# Side-chain swaps in a minibinder for 5,6-dimethylbenzimidazole synthase

Target, 5,6-dimethylbenzimidazole synthase: MAGDAPIVPPDFDAAFQRRFEDLLLWRRDVRRFLEAPVEDALLDRLKAMADIAPSVGNSQPWRFVDVRAPAARQAVIDSFSRSNAQAAEGYRGAKAALYASLKLEGLRQAPVHLAVFCDETTEQGAGLGRQSMPEMLRYSTVGAIQTLWLAARAYGLGVGWVSILEPREVSRALDAPASWTLVAYLCLGWPREEHIDPELERHGWQARTPSQARFVTR

Starting minibinder: SAGPLTLEDYQRSYRATVKYYRRAQSRLERLRDDDDDDDDDEDDAREEIAAYERRLAYLRRMIREAEARQ

Predicted structure:
Amino acid sequence: MAGDAPIVPPDFDAAFQRRFEDLLLWRRDVRRFLEAPVEDALLDRLKAMADIAPSVGNSQPWRFVDVRAPAARQAVIDSFSRSNAQAAEGYRGAKAALYASLKLEGLRQAPVHLAVFCDETTEQGAGLGRQSMPEMLRYSTVGAIQTLWLAARAYGLGVGWVSILEPREVSRALDAPASWTLVAYLCLGWPREEHIDPELERHGWQARTPSQARFVTR
Amino acid sequence: SAGPLTLEDYQRSYRATVKYYRRAQSRLERLRDDDDDDDDDEDDAREEIAAYERRLAYLRRMIREAEARQ
């Protein structure tokens, strides 16, 4: 036999389905972290799980940058502060100030920073599926990020997606190739708080809308 | 390839987490020795300690389970 065992697909039962639903409900944007380190072995496993994500043309266009240098982290924090001040001019009152302080706190506390880029020039996949929708490389990269996020929550690790950044400043601070497009900047760490409801809803910024308008049949 | 976490991985994480837990405890003691204007900071320190306690409880469970598999 010797090593050619048949591939048997898994049977995901009702108990697993319930636990998976719990995972989806408890996967929230985390902005406050314990400073205790994340094990390199766990981080390596999470990256490997993200790398399983499907991609257009089987292209794997994602490039994960582990930001460890204090100067690089400080440059990202400075870019956040500038972009956040500009965005706050469009917000009102105490809510904008609270939002900004929570985001900055997470950037300072999180033991792990991952910048996620899309390699726009990858030859992997020979361009399959990208002519009519050139954005598919970036969509595939977002898929890998969501895979990472779910995997992290399954181990109890929190993830915070920082979106108020100037992408060119971040790319320069990280010495990223010009062909790479910044898709996400992620903070990872053990959560200070656990919440089932969205943080923006908890702080009164935005409630969810009724879902039926998002699902249409033709 | 990155396999499942080992007993040694959990033990290393436990030791590191204890170090940070002790720092959080020391912070709370300093805040309690200070005068009257630290209520929000004291609450934050207690919240941090509680989070470390939950993390340590999880790690103790994972260590026990990994030891039972050996």

All structures and outcomes here came from a predictive model, not from measurement, and real binding may differ.

## The two binder helices

The first variant applied D9E+E29Q to the starting design, the initial template. In the binder's helix 1, D9 had grazed the target's E39 and A41, while Q29's predecessor made no lasting contact. The ranking held level and the template stayed. The longer E9 packed on target A41 and formed a salt bridge with R45, without evident benefit.

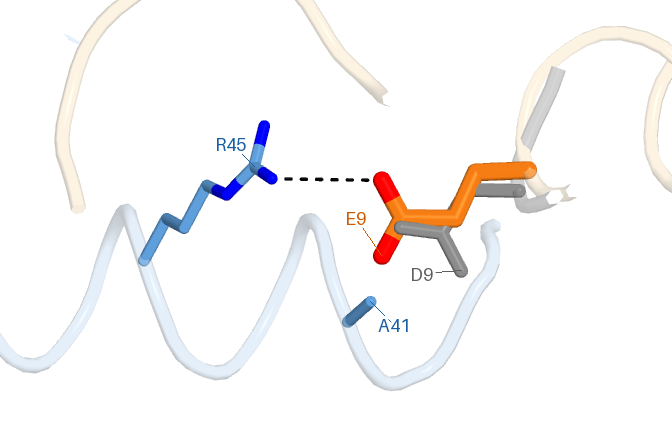
D9E beside target A41 and R45, with the old side chain gray, the new one orange and target residues blue. Dashes in these pictures mark polar contacts in a single prediction; the discussion ignores those that don't recur across predictions.

In D9F+E48Q+Y52F, the two helix 2 swaps replaced E48, which lay against target R192, and Y52, which covered target L34 and A36 and hydrogen-bonded to the backbone of E35 and A36. The variant ranked lower. F9 packed on target E39 and L42, and Q48 bonded to the E35 backbone. F52 kept the packing but lacked the hydroxyl for hydrogen bonding, one possible cost among several.

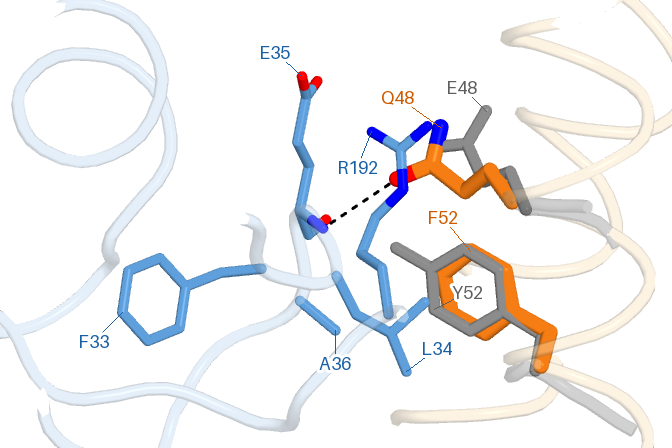
Y52F and E48Q with target L34, E35, A36 and R192.

D9E+T17V+Y58F changed lightly engaged residues: binder T17 brushed target A36, and Y58 brushed Y155. Predicted affinity rose, and this became the template. E9 rested on target A41, V17 on W190, and F58 on Y155, G156 and W190. Since D9E had done little earlier, the likelier cause was the two hydroxyl-free side chains forming a nonpolar cover over these aromatic rings.

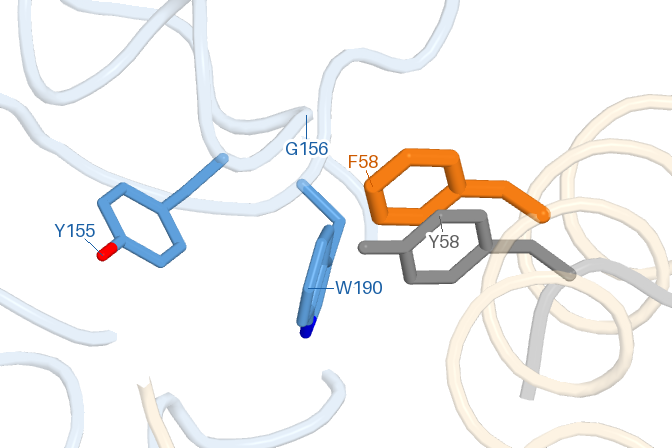
Y58F with target Y155, G156 and W190.

S13T+A51F+Y52W enlarged binder S13, at the edge of target E39, along with A51, against L34 and R192, and Y52, against L34 and A36. The calculation strongly disfavored it and found no reliable binding arrangement. Two larger neighboring side chains may have crowded the surface around target L34.

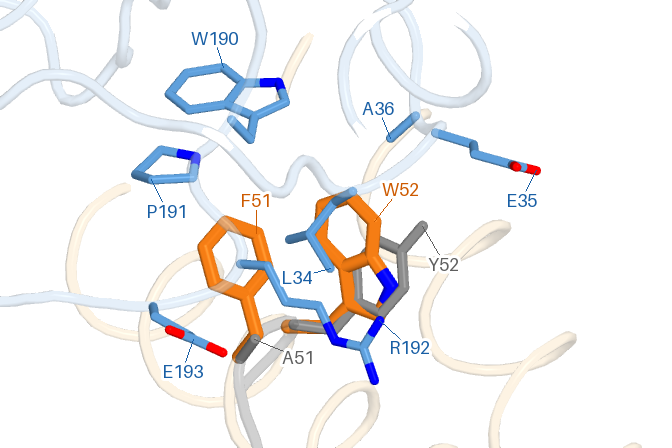
A51F and Y52W laid onto the earlier pose, near target L34, A36 and R192.

Binder A16 sat on target P37, and I49 had no steady partner. With A16I+I49V the ranking hardly moved, so the template was kept. I16 reached target E39 as well as P37, suggesting room for a branched side chain but little reward.

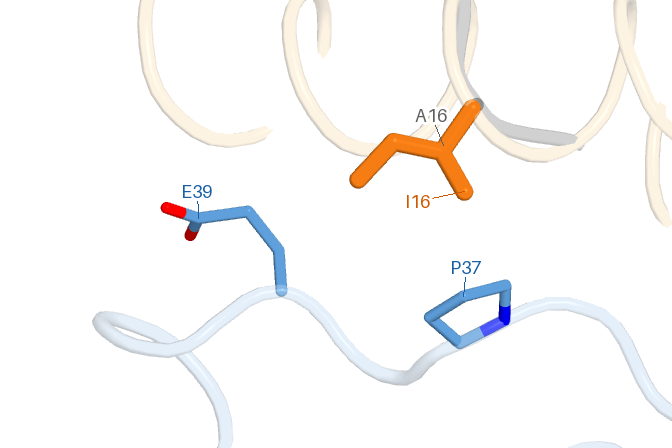
A16I with target P37 and E39.

A2D+D35G+E47D involved the fringe: binder A2 skimmed target R45, E47 skimmed R32 and R192, and D35 had no regular contact. Predicted affinity was essentially unchanged, and the swaps were not retained. Only D47 still touched the target, lightly at R192, so little seemed to have been at stake.

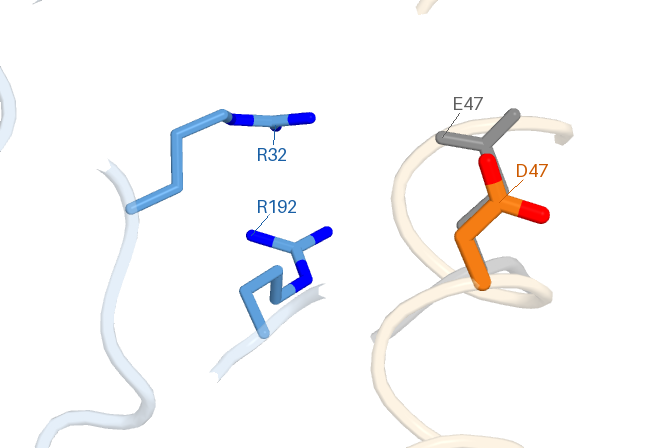
E47D with target R32 and R192.

## The N-terminal loop and the aromatic contacts

In the binder's N-terminal loop, L5 nestled against target L42, R45 and Y155. L5G+S13L+A51L removed that side chain and enlarged the small residues facing target E39 and L34. It ranked far lower. G5 made only glancing contact, and although L13 and L51 both packed on the target, binder D44 and R54 lost their bonds to target R192. Lost loop packing and displacement of helix 2 were both plausible causes.

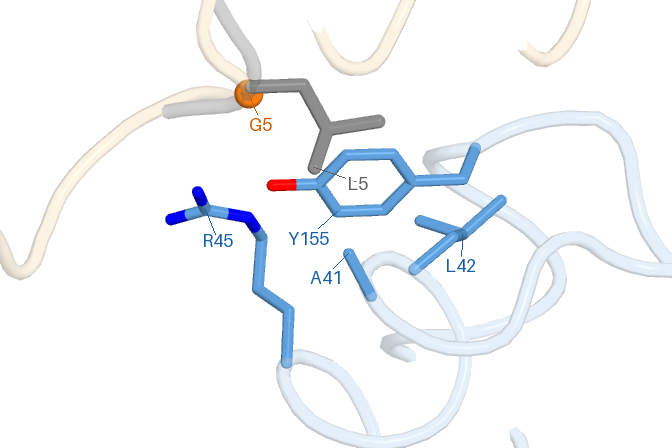
L5G with target A41, L42, R45 and Y155.

L5H+Y20R+R54N replaced the same leucine, the Y20 ring lying across target E35, A36 and P37, and R54, which hydrogen-bonded to the target's R192 backbone. Predicted affinity fell sharply. The binder took a different pose, with H5 by target D40, A41 and D44, N54 on W190, and R20 without a steady partner. Losing two packing residues together may have unseated it.

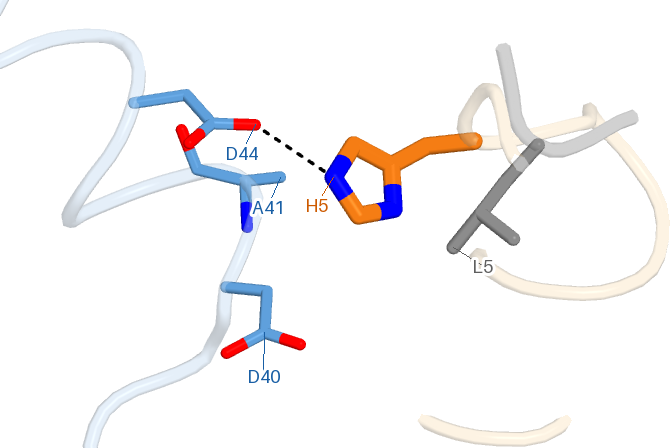
L5H with target D40, A41 and D44, the old binder laid onto the new pose.

Before P4E+Y10W, binder P4 only brushed target R45 and Y155, and Y10 only brushed Y155. This variant ranked higher and took over as the template. W10 packed on target Y155, and binder L59 now met W190, while E4 stayed marginal. The broader indole ring was the likelier contributor, though neither swap was tested alone.

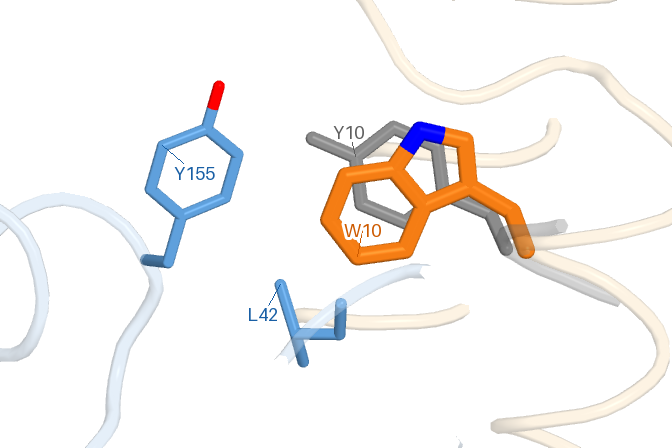
Y10W with target L42 and Y155.

L5R+S13K+Y52L altered the binder's contacts with target L42 and R45, with E39, and with L34 and A36, respectively. It ranked much worse, and no dependable pose emerged. An arginine at position 5 would have brought positive charge toward target R45, while leucine at 52 offered less surface than a ring; either could have mattered.

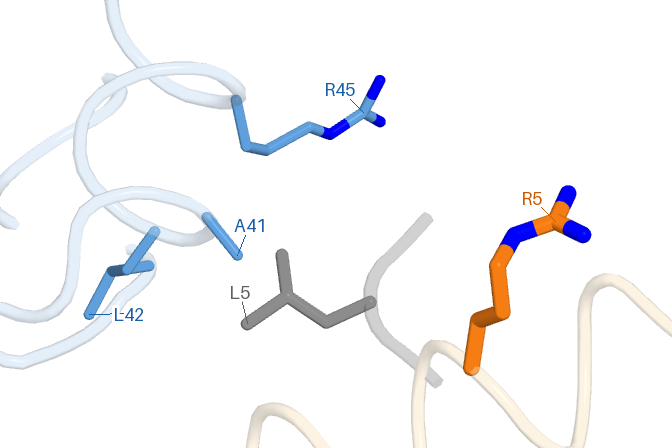
L5R laid onto the earlier pose, near target A41, L42 and R45.

Along helix 1, binder R12 leaned on target E39, A16 on P37, and Y20 on E35 through P37. R12K+A16D+Y20K was heavily disfavored by the calculation, which could not place it with confidence. Charged groups at 16 and 20 were probably poor partners for the target's nonpolar alanine and proline.

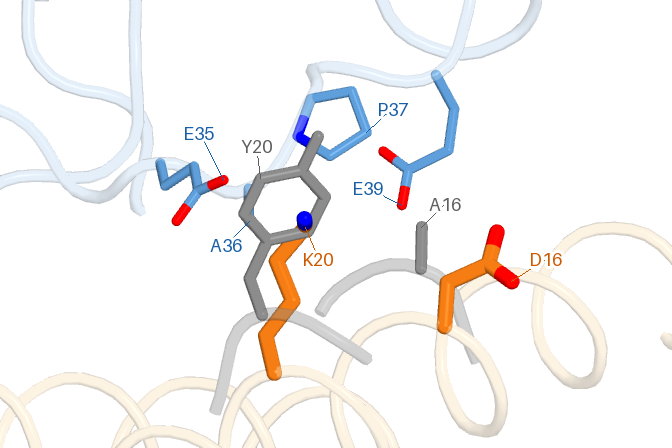
Y20K and A16D with target E35, A36, P37 and E39.

A2L+Y52A+R54Q changed binder A2, whose backbone bonded to target R45, Y52 over L34 and A36, and R54, by now only loosely near R192 through E194. Predicted affinity fell. L2 added packing on the target's A48 and I52, but binder A52 scarcely reached L34, and Q54 only grazed E194. The new loop contact apparently did not make up for the missing ring.

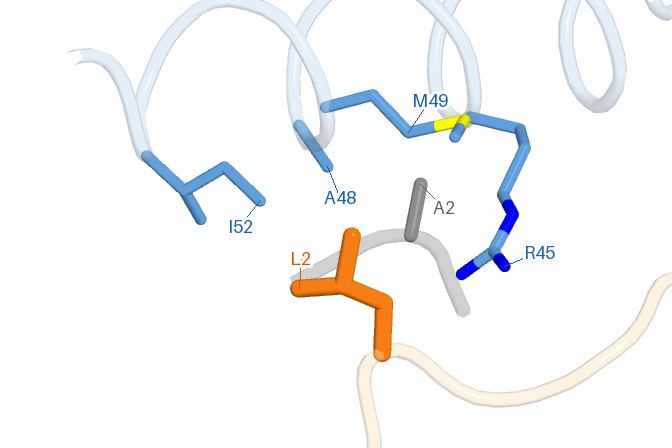
A2L with target R45, A48, M49 and I52, the old binder laid onto the new pose.

A2G+E4A+L5S trimmed three loop residues that all touched target R45, with L5 also resting on L42. The variant ranked worse. None of the new residues held a steady contact, consistent with the leucine having tethered the loop.

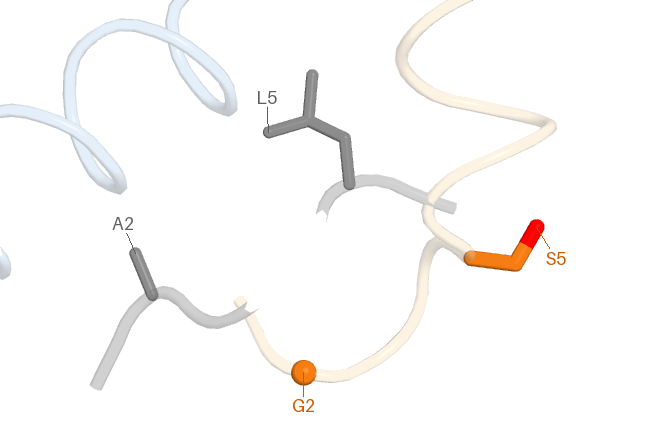
L5S and A2G, the old binder laid onto the new pose, with no target residue near enough to draw.

## The target's arginines and their surroundings

E9D+D44N shortened binder E9, on target A41, and neutralized binder D44, which formed salt bridges with target R32 and R192. The ranking stayed about even, leaving the template in place. D9 still met A41, and N44 hydrogen-bonded to both arginines and kept the backbone bond to R192. Hydrogen bonding seemed sufficient here without a charge.

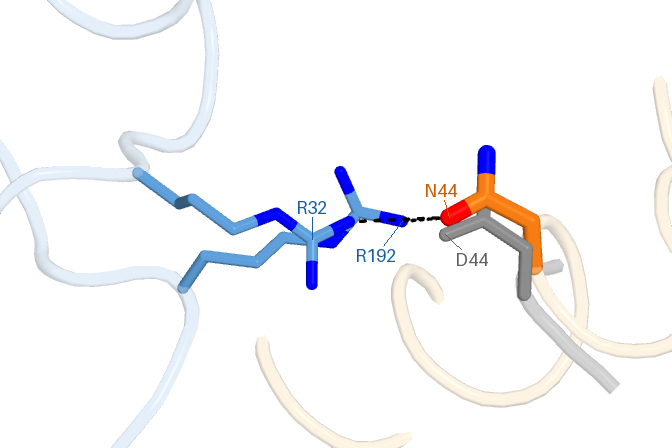
D44N with target R32 and R192.

In L5F+V17A+E47R, the outgoing binder residues were L5 on target L42 and R45, V17 on W190, and E47 at the edge of R32 and R192. Predicted affinity dropped steeply. F5 packed broadly on target A41, L42, R45 and Y155, but A17 no longer reached W190, and R47 put positive charge beside R32. Those two changes offered the more obvious explanations.

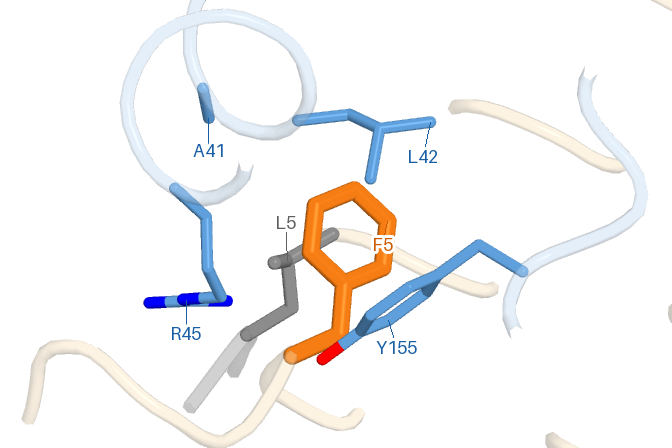
L5F with target A41, L42, R45 and Y155.

E47K+A51R placed positive charges at the same binder position 47 and at A51, which had lain against target L34 and R192. It ranked lower. R51 formed a salt bridge with target E194, and K47 had no lasting contact, while binder D44 lost its salt bridge and backbone bond to R192. The long cationic side chains may have disturbed the fit around that arginine.

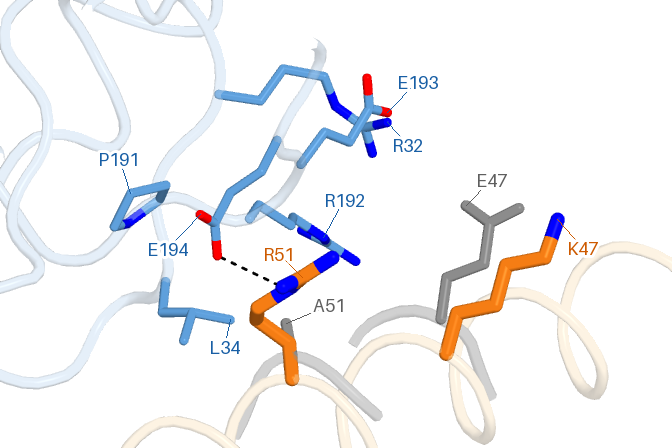
A51R and E47K with target R32, L34, R192 and E194.

A2G+E4A+Y20L combined two loop swaps near target R45 with replacement of the ring spanning target E35 through P37. The calculation ranked it far lower. L20 retained only A36, and G2 and A4 made faint contacts. Leucine probably could not cover this stretch as a flat ring did, although the loop also loosened.

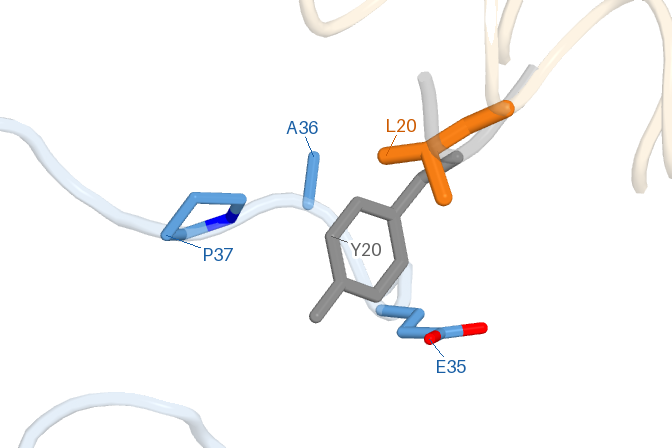
Y20L with target E35, A36 and P37.

A2G+E29Q+R55A paired the loop swap at target R45 and a swap away from the interface with a change in helix 2. There, binder R55 packed on target W190, bonded to the G156 backbone and formed a salt bridge with E194, but lay close to the positive R153. The variant ranked better and became the template. A55 still packed on W190, G2 kept the backbone bond to R45, and binder W10 gained target L42. Relief of charge repulsion may have outweighed the lost polar bonds, though R55A was not isolated.

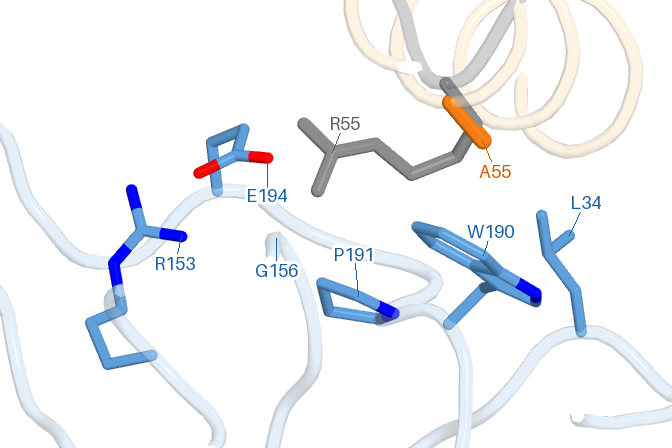
R55A with target R153, G156, W190 and E194.

## The assembled interface

The best design carried A2G+P4E+D9E+Y10W+T17V+E29Q+R55A+Y58F. It ranked far higher than the start, with a confidently predicted interface.

Final minibinder: SGGELTLEEWQRSYRAVVKYYRRAQSRLQRLRDDDDDDDDDEDDAREEIAAYERALAFLRRMIREAEARQ

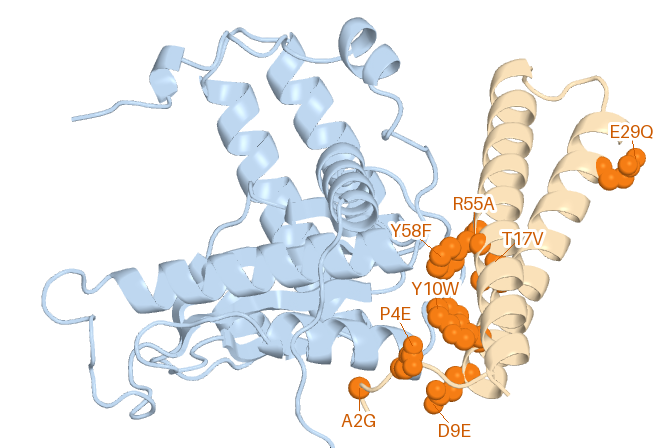
The final complex, with the target pale blue, the binder pale orange and side chains differing from the start as orange spheres.

The predictions favored nonpolar coverage of the target's Y155 and W190, supplied by binder W10, V17, F58 and L59, with a small, uncharged A55 alongside. They also favored keeping leucine at binder position 5 against target L42 and R45, and tyrosines at 20 and 52 across the target's L34 to P37 loop. Every variant that replaced one of those three ranked lower, although each carried other swaps too.

Near target R32 and R192, the calculation accepted aspartate or asparagine at binder position 44 and either acidic residue at 47. Position 16 tolerated alanine or isoleucine, and position 9 either acid. It disfavored variants with larger residues at 13 or 51, charges at 16 or 20, or positive charge at 47. Added salt bridges did not reliably raise predicted affinity; the better-ranked designs combined close nonpolar packing with intact hydrogen bonds to the target's R192.